Biochemist: Which surface of the target, a thioredoxin from Alteribacillus, does this nanobody cover?

Target: MENETSILLFSKEENLYEEKPYYQALLHLNKQCGNEEMNIKIVSANNNDLVKYLGIKTFPSLYVMEGKNMQSVYEGEADSFNIETFLKKNIRCEKGKEMND

Starting binder: QVQLVESGGGLVQAGGSLRLSCAASGFTRGVFMLWWYRQAPGKEREWVAAIMSIVDYKWYADSVKGRFTISRDNAKNTVYLQMNSLKPEDTAVYYCNVVVVGDDGTTVDYWGQGTQVTVSA

The predicted pose of the binder on its target:
């Protein structure tokens, strides 16, 4: 079984503008780590089996997965600095070195 | 410096089509997310469609699903909004907004000046 890092953003489309800091943070992560090293997916709140299965109740929320295992969750303020800090602490990328200081 | 130029607006009869373009001058390299917004007189600005360069996902507001299509042309650094089956309630100024993260990690948020779309009954 392959341990692939995936980043799932659970999005509520009607609030797309308010979710902007999340997208800004994901763009930053992609720039630091390269597209081929990160598996970023957008998951809609509407009629999605994964939302129901995981019991996602907060939107937006950002999940870091290793394979099928949930490693960490961000449900904080829509602030790109806080979201980037979360991602730096929980994501390792080969090109950008470790996300720790 | 990046500037956004919207084009393709105009006057069209209900049922007609228009294609809006949002072209970025001065883009060198980067990843981005782009929104199309619209604002009718006396109304709040609302998003209409969005596209993000790093995922294969497109957003549409419910009021335009099935009628509008967002797309991009990487060779021209241009994002399009194809608007079909236009209705008088689609009359608005349409704006593009883009967030870009460049090769140096700098984040910039740009807005275009807008293009008028008028749909007559």
């Amino acid at each position: 079984m392959e341990n692939e890092t995936s980043i799932l953003l659970f999005s509520k489309e009607e609030n797309l503008y308010e979710e902007k800091p999340y997208y800004q943070a994901l763009l930053h992560l992609n720039k630091q780590c390269g597209n081929e090293e990160m598996n970023i997916k957008i998951v809609s709140a509407n009629n999605n089996d994964l939302v129901k299965y995981l019991g996602i109740k907060t939107f937006p929320s950002l999940y870091v997965m290793e394979g099928k295992n949930m490693q960490s969750v961000y449900e904080g303020e829509a602030d790109s600095f806080n979201i980037e800090t979360f991602l730096k602490k929980n994501i390792r990328c080969e090109k950008g070195k470790e996300m720790n200081d | 410096q990046v500037q956004l130029v919207e084009s393709g607006g105009g006057l069209v009869q209900a049922g007609g089509s228009l294609r809006l373009s949002c072209a970025a001058s001065g883009f060198t390299r980067g990843v981005f997310m782009l929104w199309w917004y619209r604002q009718a007189p006396g109304k709040e600005r609302e998003w209409v469609a969005a596209i993000m360069s790093i995922v294969d996902y497109k957003w549409y507001a419910d009021s335009v699903k099935g009628r509008f299509t967002i797309s991009r042309d990487n060779a021209k650094n241009t994002v399009y909004l194809q608007m079909n089956s236009l209705k008088p309630e689609d009359t608005a100024v349409y704006y593009c907004n883009v967030v870009v993260v460049g090769d140096d990690g700098t984040t910039v948020d740009y807005w275009g000046q807008g293009t008028q779309v008028t749909v007559s009954a």

Structural biologist: A mostly helical face. Numbering each chain sequentially, it includes the target's hydrophobic L16, Y23 and L27, polar K20, H28 and K31, and I40 and I42 on a strand. The structures and outcomes here all come from computation, with nothing measured.

Biochemist: In trial 1, how does predicted affinity change with W35I, I54T, Y57F and G102R in the binder?

Structural biologist: It falls sharply, and no reliable pose emerges. The binder's W35 lay against target L16 and K20, and its I54 against L26, L27 and N30. Shrinking both plausibly costs packing, but the substitutions can't be judged separately.

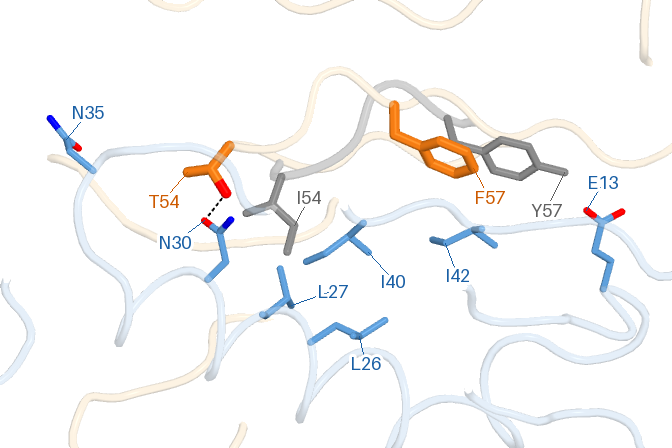
I54T and Y57F near target E13, L27 and I42, with old side chains gray, new ones orange and target residues blue. The close-ups each come from a single predicted structure, whose polar contacts are dashed; the discussion ignores those that don't recur across predictions.

Biochemist: Is trial 2, with M52E, Y57L and V99D, an upgrade or a downgrade?

Structural biologist: A large predicted downgrade, with the binding mode uncertain. Binder M52 rested on target Y23 and L27, and V99 grazed L27. Carboxylates are costly to bury, so they may suit this greasy patch poorly.

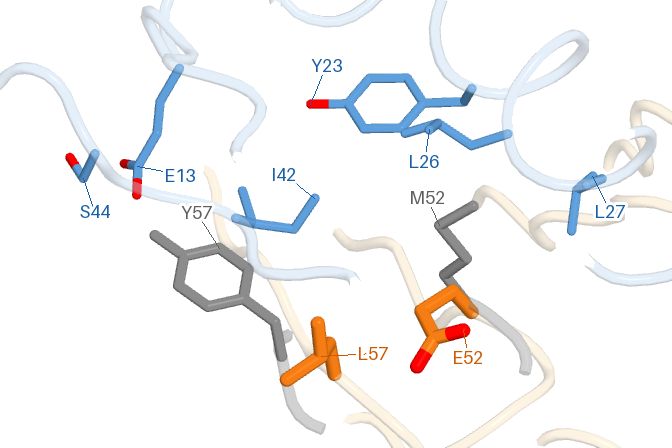
Y57L and M52E overlaid on the earlier pose, near target E13, Y23 and L27.

Biochemist: Do W35I, S53N, N97K and T107S make a weaker binder in trial 3?

Structural biologist: Yes, much weaker by prediction, with no dependable pose. The binder's large W35 ring goes again, and N97, which hydrogen-bonded to target K20, becomes a lysine that could repel it.

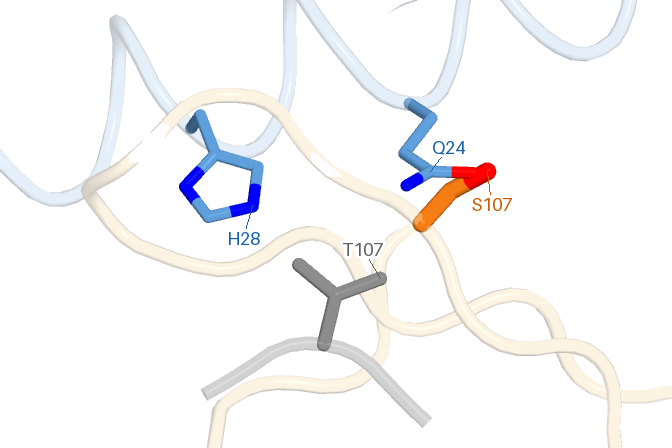
T107S overlaid on the earlier pose, near target Q24 and H28.

Biochemist: Do F32L and Y57R improve recognition in trial 4?

Structural biologist: No, predicted recognition worsens greatly. Binder F32 only brushed target L27, while Y57 hydrogen-bonded to E13 and lay on I42. Arginine might seem a partner for E13, but no trustworthy pose shows such a pairing.

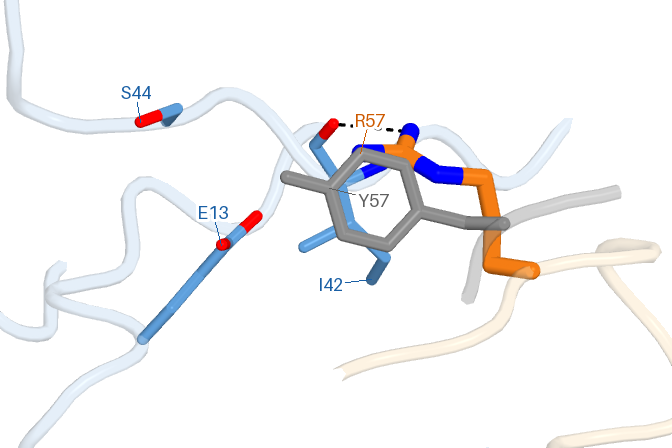
Y57R beside target E13, I42 and S44.

Biochemist: What do Y57F and T107N do to predicted affinity in trial 5?

Structural biologist: It drops steeply. Without the hydroxyl, binder F57 touches target E13 and I42 but loses the hydrogen bond. Binder N107 keeps the bond to target H28 and adds contact with Q24. These modest changes don't readily explain so large a fall.

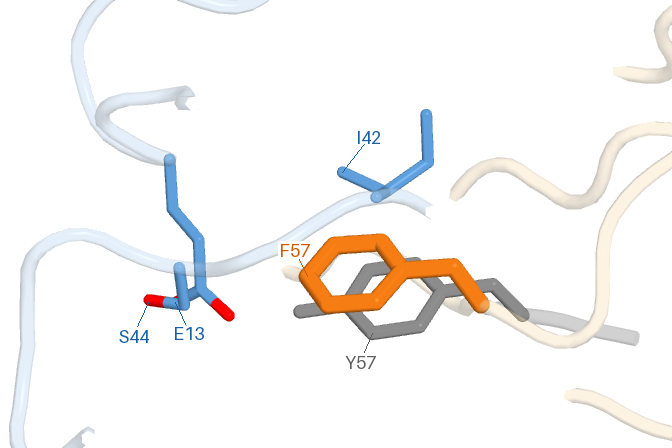
Y57F beside target E13, I42 and S44.

Biochemist: Upgrade or downgrade for trial 6, with G102D, G105D and T107V?

Structural biologist: Neither; a sideways move in the predictions. Replacing glycines that hardly reached the target, D102 makes a backbone hydrogen bond to its K31, and D105 bonds to its H28 and Q32. Binder V107 trades the H28 bond for packing on Q24. Exposed hydrogen bonds compete with water, so they may add little.

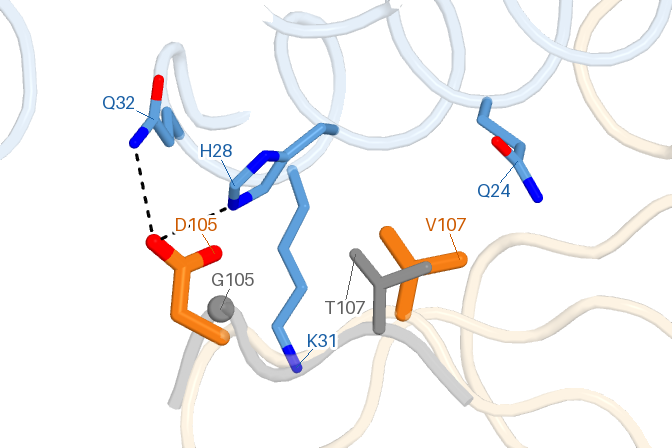
G105D and T107V near target Q24, H28, K31 and Q32.

Biochemist: Is binding weaker with I54Y, V99R, V101W and T107N in trial 7?

Structural biologist: Far weaker, as modelled, and the pose is unresolved. Binder I54, V99 and V101 all bordered target L27, so their bulky replacements may crowd it.

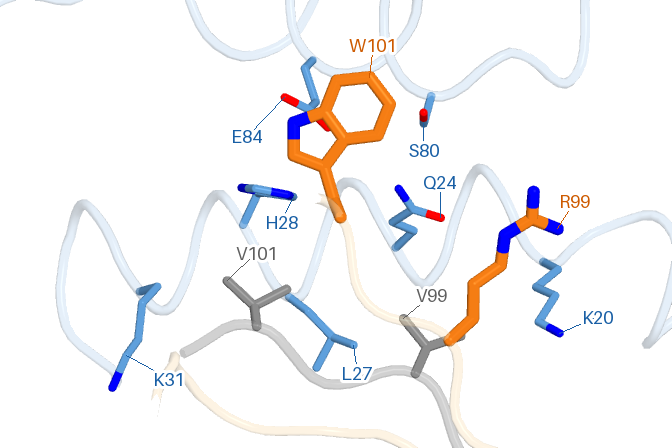
V101W and V99R overlaid on the earlier pose, near target K20, L27 and H28.

Biochemist: Does recognition improve in trial 8, with G30F, F32I, V55S and G105S?

Structural biologist: No, it is predicted to be much worse, with no convincing pose. Binder V55 covered target I40 and I42, which a small polar serine might do poorly. The other positions made only glancing contact, though replacing glycines can reshape loops.

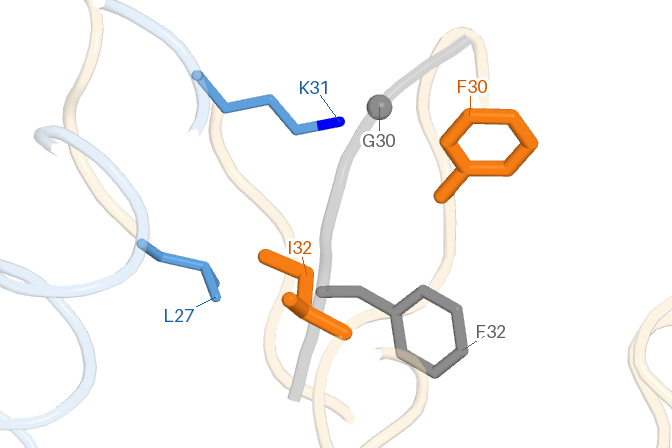
F32I and G30F near target L27 and K31.

Biochemist: And predicted affinity in trial 9, with G30R, A50P, V101L and G105P?

Structural biologist: It plunges, leaving the placement uncertain. Binder V101 nestled against target L27, H28 and K31. Leucine may fit differently there, or the prolines may distort CDR2 and CDR3.

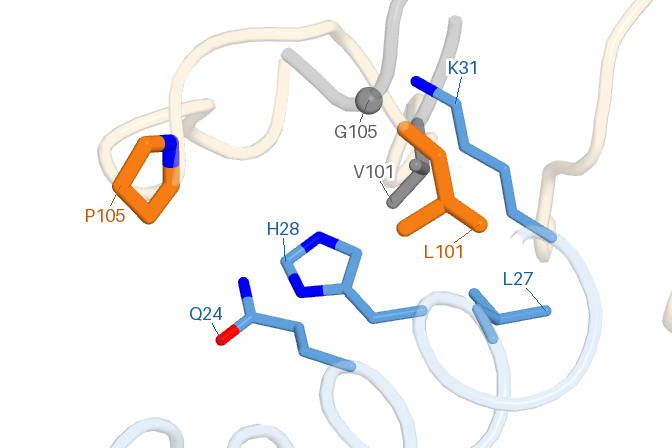
V101L and G105P near target L27, H28 and K31.

Biochemist: Is trial 10, with V31S, K58T, T106D and T107V, a step up or down?

Structural biologist: Neither, by prediction. Binder S31 keeps target L27 and exchanges contact with K31 for a hydrogen bond to N30. Binder V107 leans on target Q24 and H28 without the old hydrogen bond. Positions 58 and 106 make no lasting contact before or after.

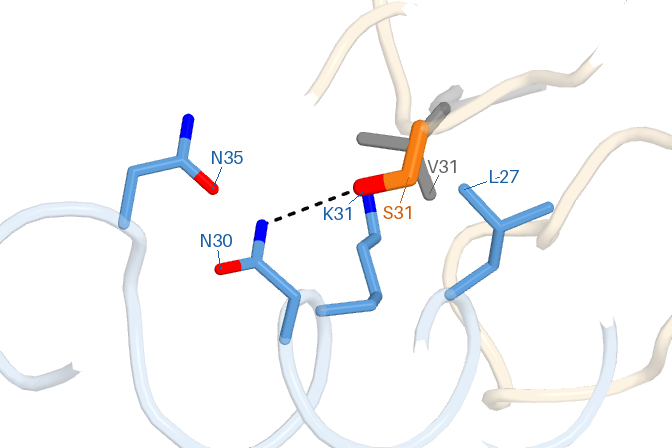
V31S near target L27, N30 and K31.

Biochemist: Do M33F, S53Y, Y57I and D103N weaken the binder in trial 11?

Structural biologist: Yes, the expected loss is large, and no pose is credible. Binder M33 sat on target Y23, where a rigid ring might not fit, and D103N removes the charge that paired with target K31.

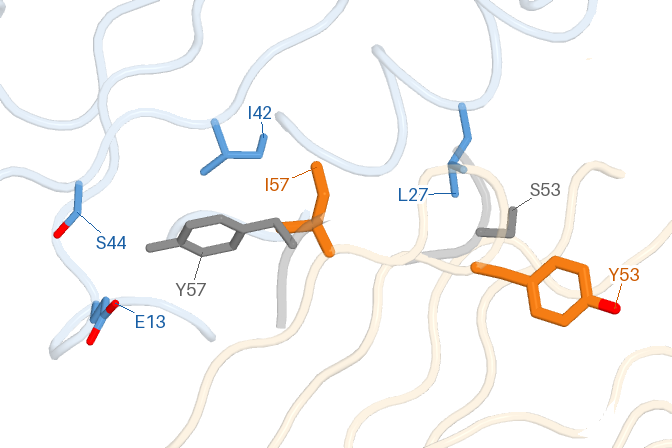
Y57I and S53Y overlaid on the earlier pose, near target E13, L27 and I42.

Biochemist: Do F32Y, M52F and V99I improve recognition in trial 12?

Structural biologist: Yes, predicted recognition improves, and this replaces the starting design as the running best. Binder F52 retains target Y23 and L27 and also reaches L26 and I42. Binder I99 settles against K20, Q24 and L27, which valine only grazed, while Y32 still just brushes L27. Fuller hydrophobic packing probably helps, even though binder Y57 loses its bond to target E13.

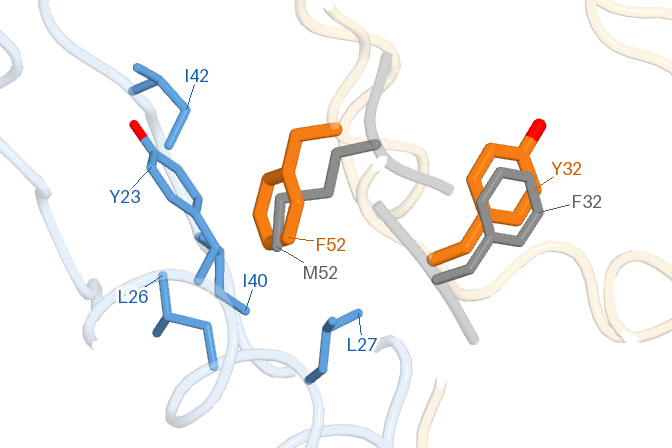
M52F and F32Y near target Y23, L26, L27 and I42.

Biochemist: On that design, how does predicted affinity respond to V31A, V55T, G105D and T107V in trial 13?

Structural biologist: It rises, and all four are carried forward. Binder T55, shaped like valine, touches target I42 as well as I40. Binder D105 forms a salt bridge with target K31, as D103 loses its own. V107 keeps target Q24 but drops the H28 bond, and A31 remains peripheral. G105D and T107V also appeared in the level trial 6, so context may matter.

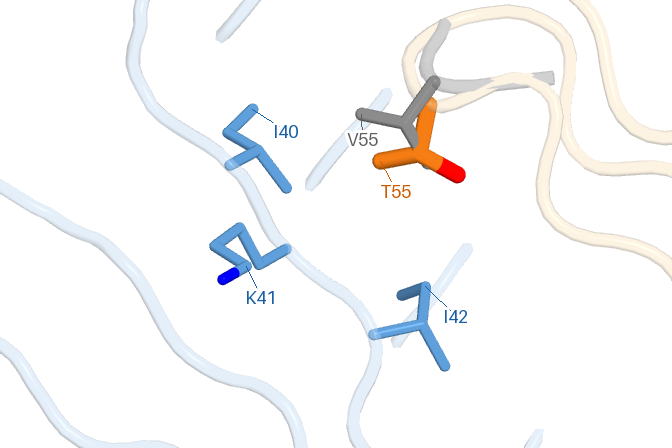
V55T beside target I40, K41 and I42.

Biochemist: Are Y57T and G102D an upgrade or a downgrade in trial 14?

Structural biologist: A predicted upgrade, and the new running best. Both positions lose contact: binder T57 only skims target I42, and D102 gives up a backbone bond to K31. Binder W35, however, gains packing on target L16 and Y17, so the nanobody may seat itself better. Evidently tyrosine at 57 is dispensable in this background.

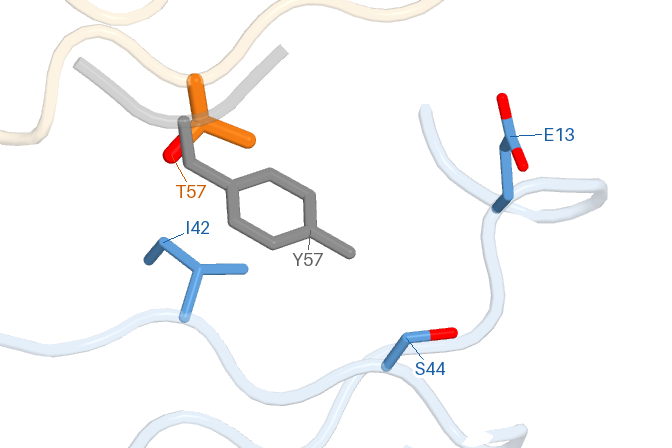
Y57T beside target E13, I42 and S44.

Biochemist: Do I54M and D105E give a weaker binder in trial 15?

Structural biologist: Not weaker, just about equivalent as computed, so neither is kept. Binder M54 holds target L27 and N30 and swaps I40 for L26. Binder E105 keeps the backbone bond to target H28 but loses aspartate's bond to Q32, which therefore seems expendable.

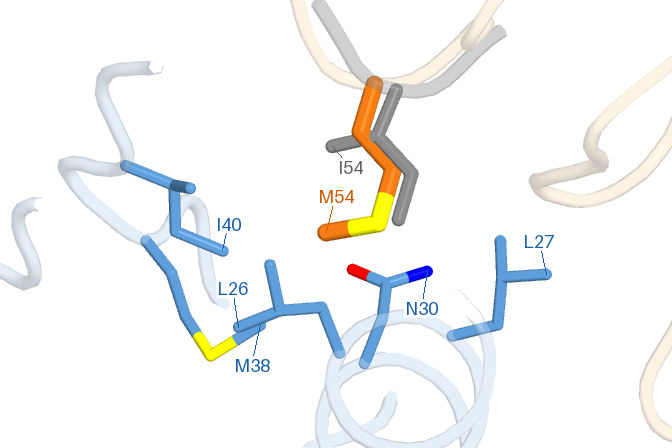
I54M near target L26, L27, N30 and I40.

Biochemist: Is recognition better in trial 16, with A31F, F52L, T55V and D102S?

Structural biologist: No, it is far worse in the prediction. Binder L52 no longer reaches target L26, and V55 loses I42. New contacts from binder F31 to target N30 and K31, and from S102 to K31, apparently don't compensate. Thinner central packing is a plausible cause.

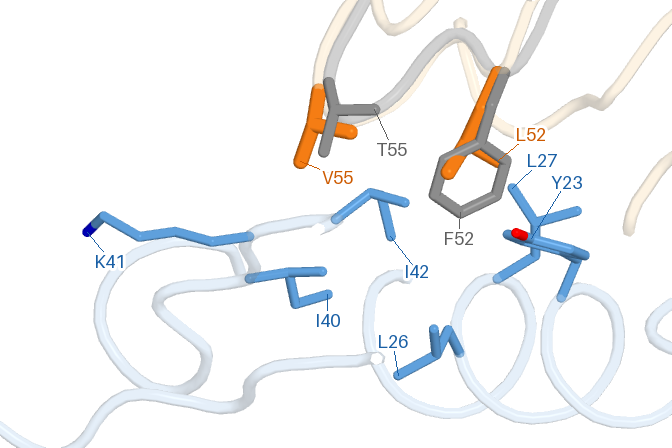
F52L and T55V near target Y23, L26, I40 and I42.

Biochemist: How does predicted affinity move with M33V, I54K, I99L and D105T in trial 17?

Structural biologist: It falls a long way. Binder K54 leaves target L27 and I40 to hydrogen-bond with N30 and the N35 backbone, and F52 loses L26 and L27. Binder V33 swaps target L16 for L27, L99 adds Q24, and T105 loses Q32. The charged lysine may disrupt the hydrophobic cluster, though it isn't tested alone.

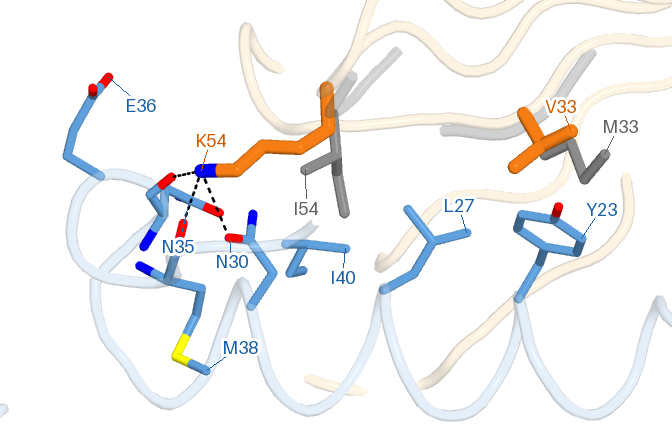
I54K and M33V near target Y23, L27, N30 and N35.

Biochemist: Which design is best overall?

Structural biologist: That of trial 14, predicted to bind far better than the start, with a confidently modelled interface. It carries V31A, F32Y, M52F, V55T, Y57T, V99I, G102D, G105D and T107V.

Final binder: QVQLVESGGGLVQAGGSLRLSCAASGFTRGAYMLWWYRQAPGKEREWVAAIFSITDTKWYADSVKGRFTISRDNAKNTVYLQMNSLKPEDTAVYYCNVIVVDDDDTVVDYWGQGTQVTVSA

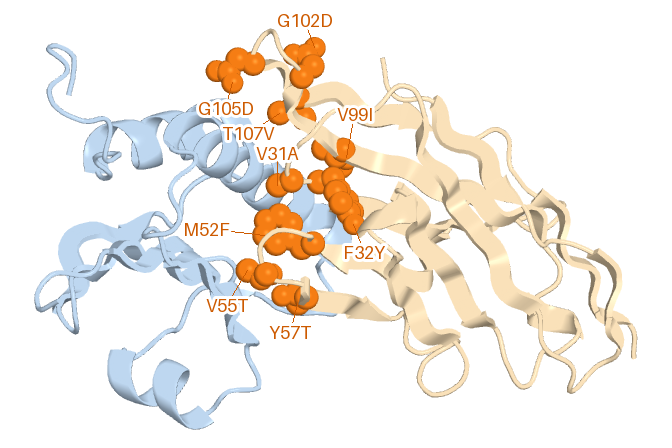
The final complex, with the target pale blue, the binder pale orange and substituted side chains as orange spheres.

Biochemist: So what does this target want from a binder?

Structural biologist: The predictions favor close hydrophobic coverage, although substitutions came in groups and individual credit is inferred. Around target Y23, L26 and L27, they favor aromatic F52 flanked by aliphatic M33, I99 and V101, with isoleucine or methionine at 54. Binder W35, Y37, W47 and W59 supply rings for the patch around target L16 and Y17, and branched T55 covers I40 and I42.

Polar groups suit the rim, where binder K65 pairs with target E13 and an acidic residue at 105 meets H28. They disfavor variants that put charge at binder positions 52, 54 or 99, shrink W35 or F52, or trade central packing for peripheral hydrogen bonds.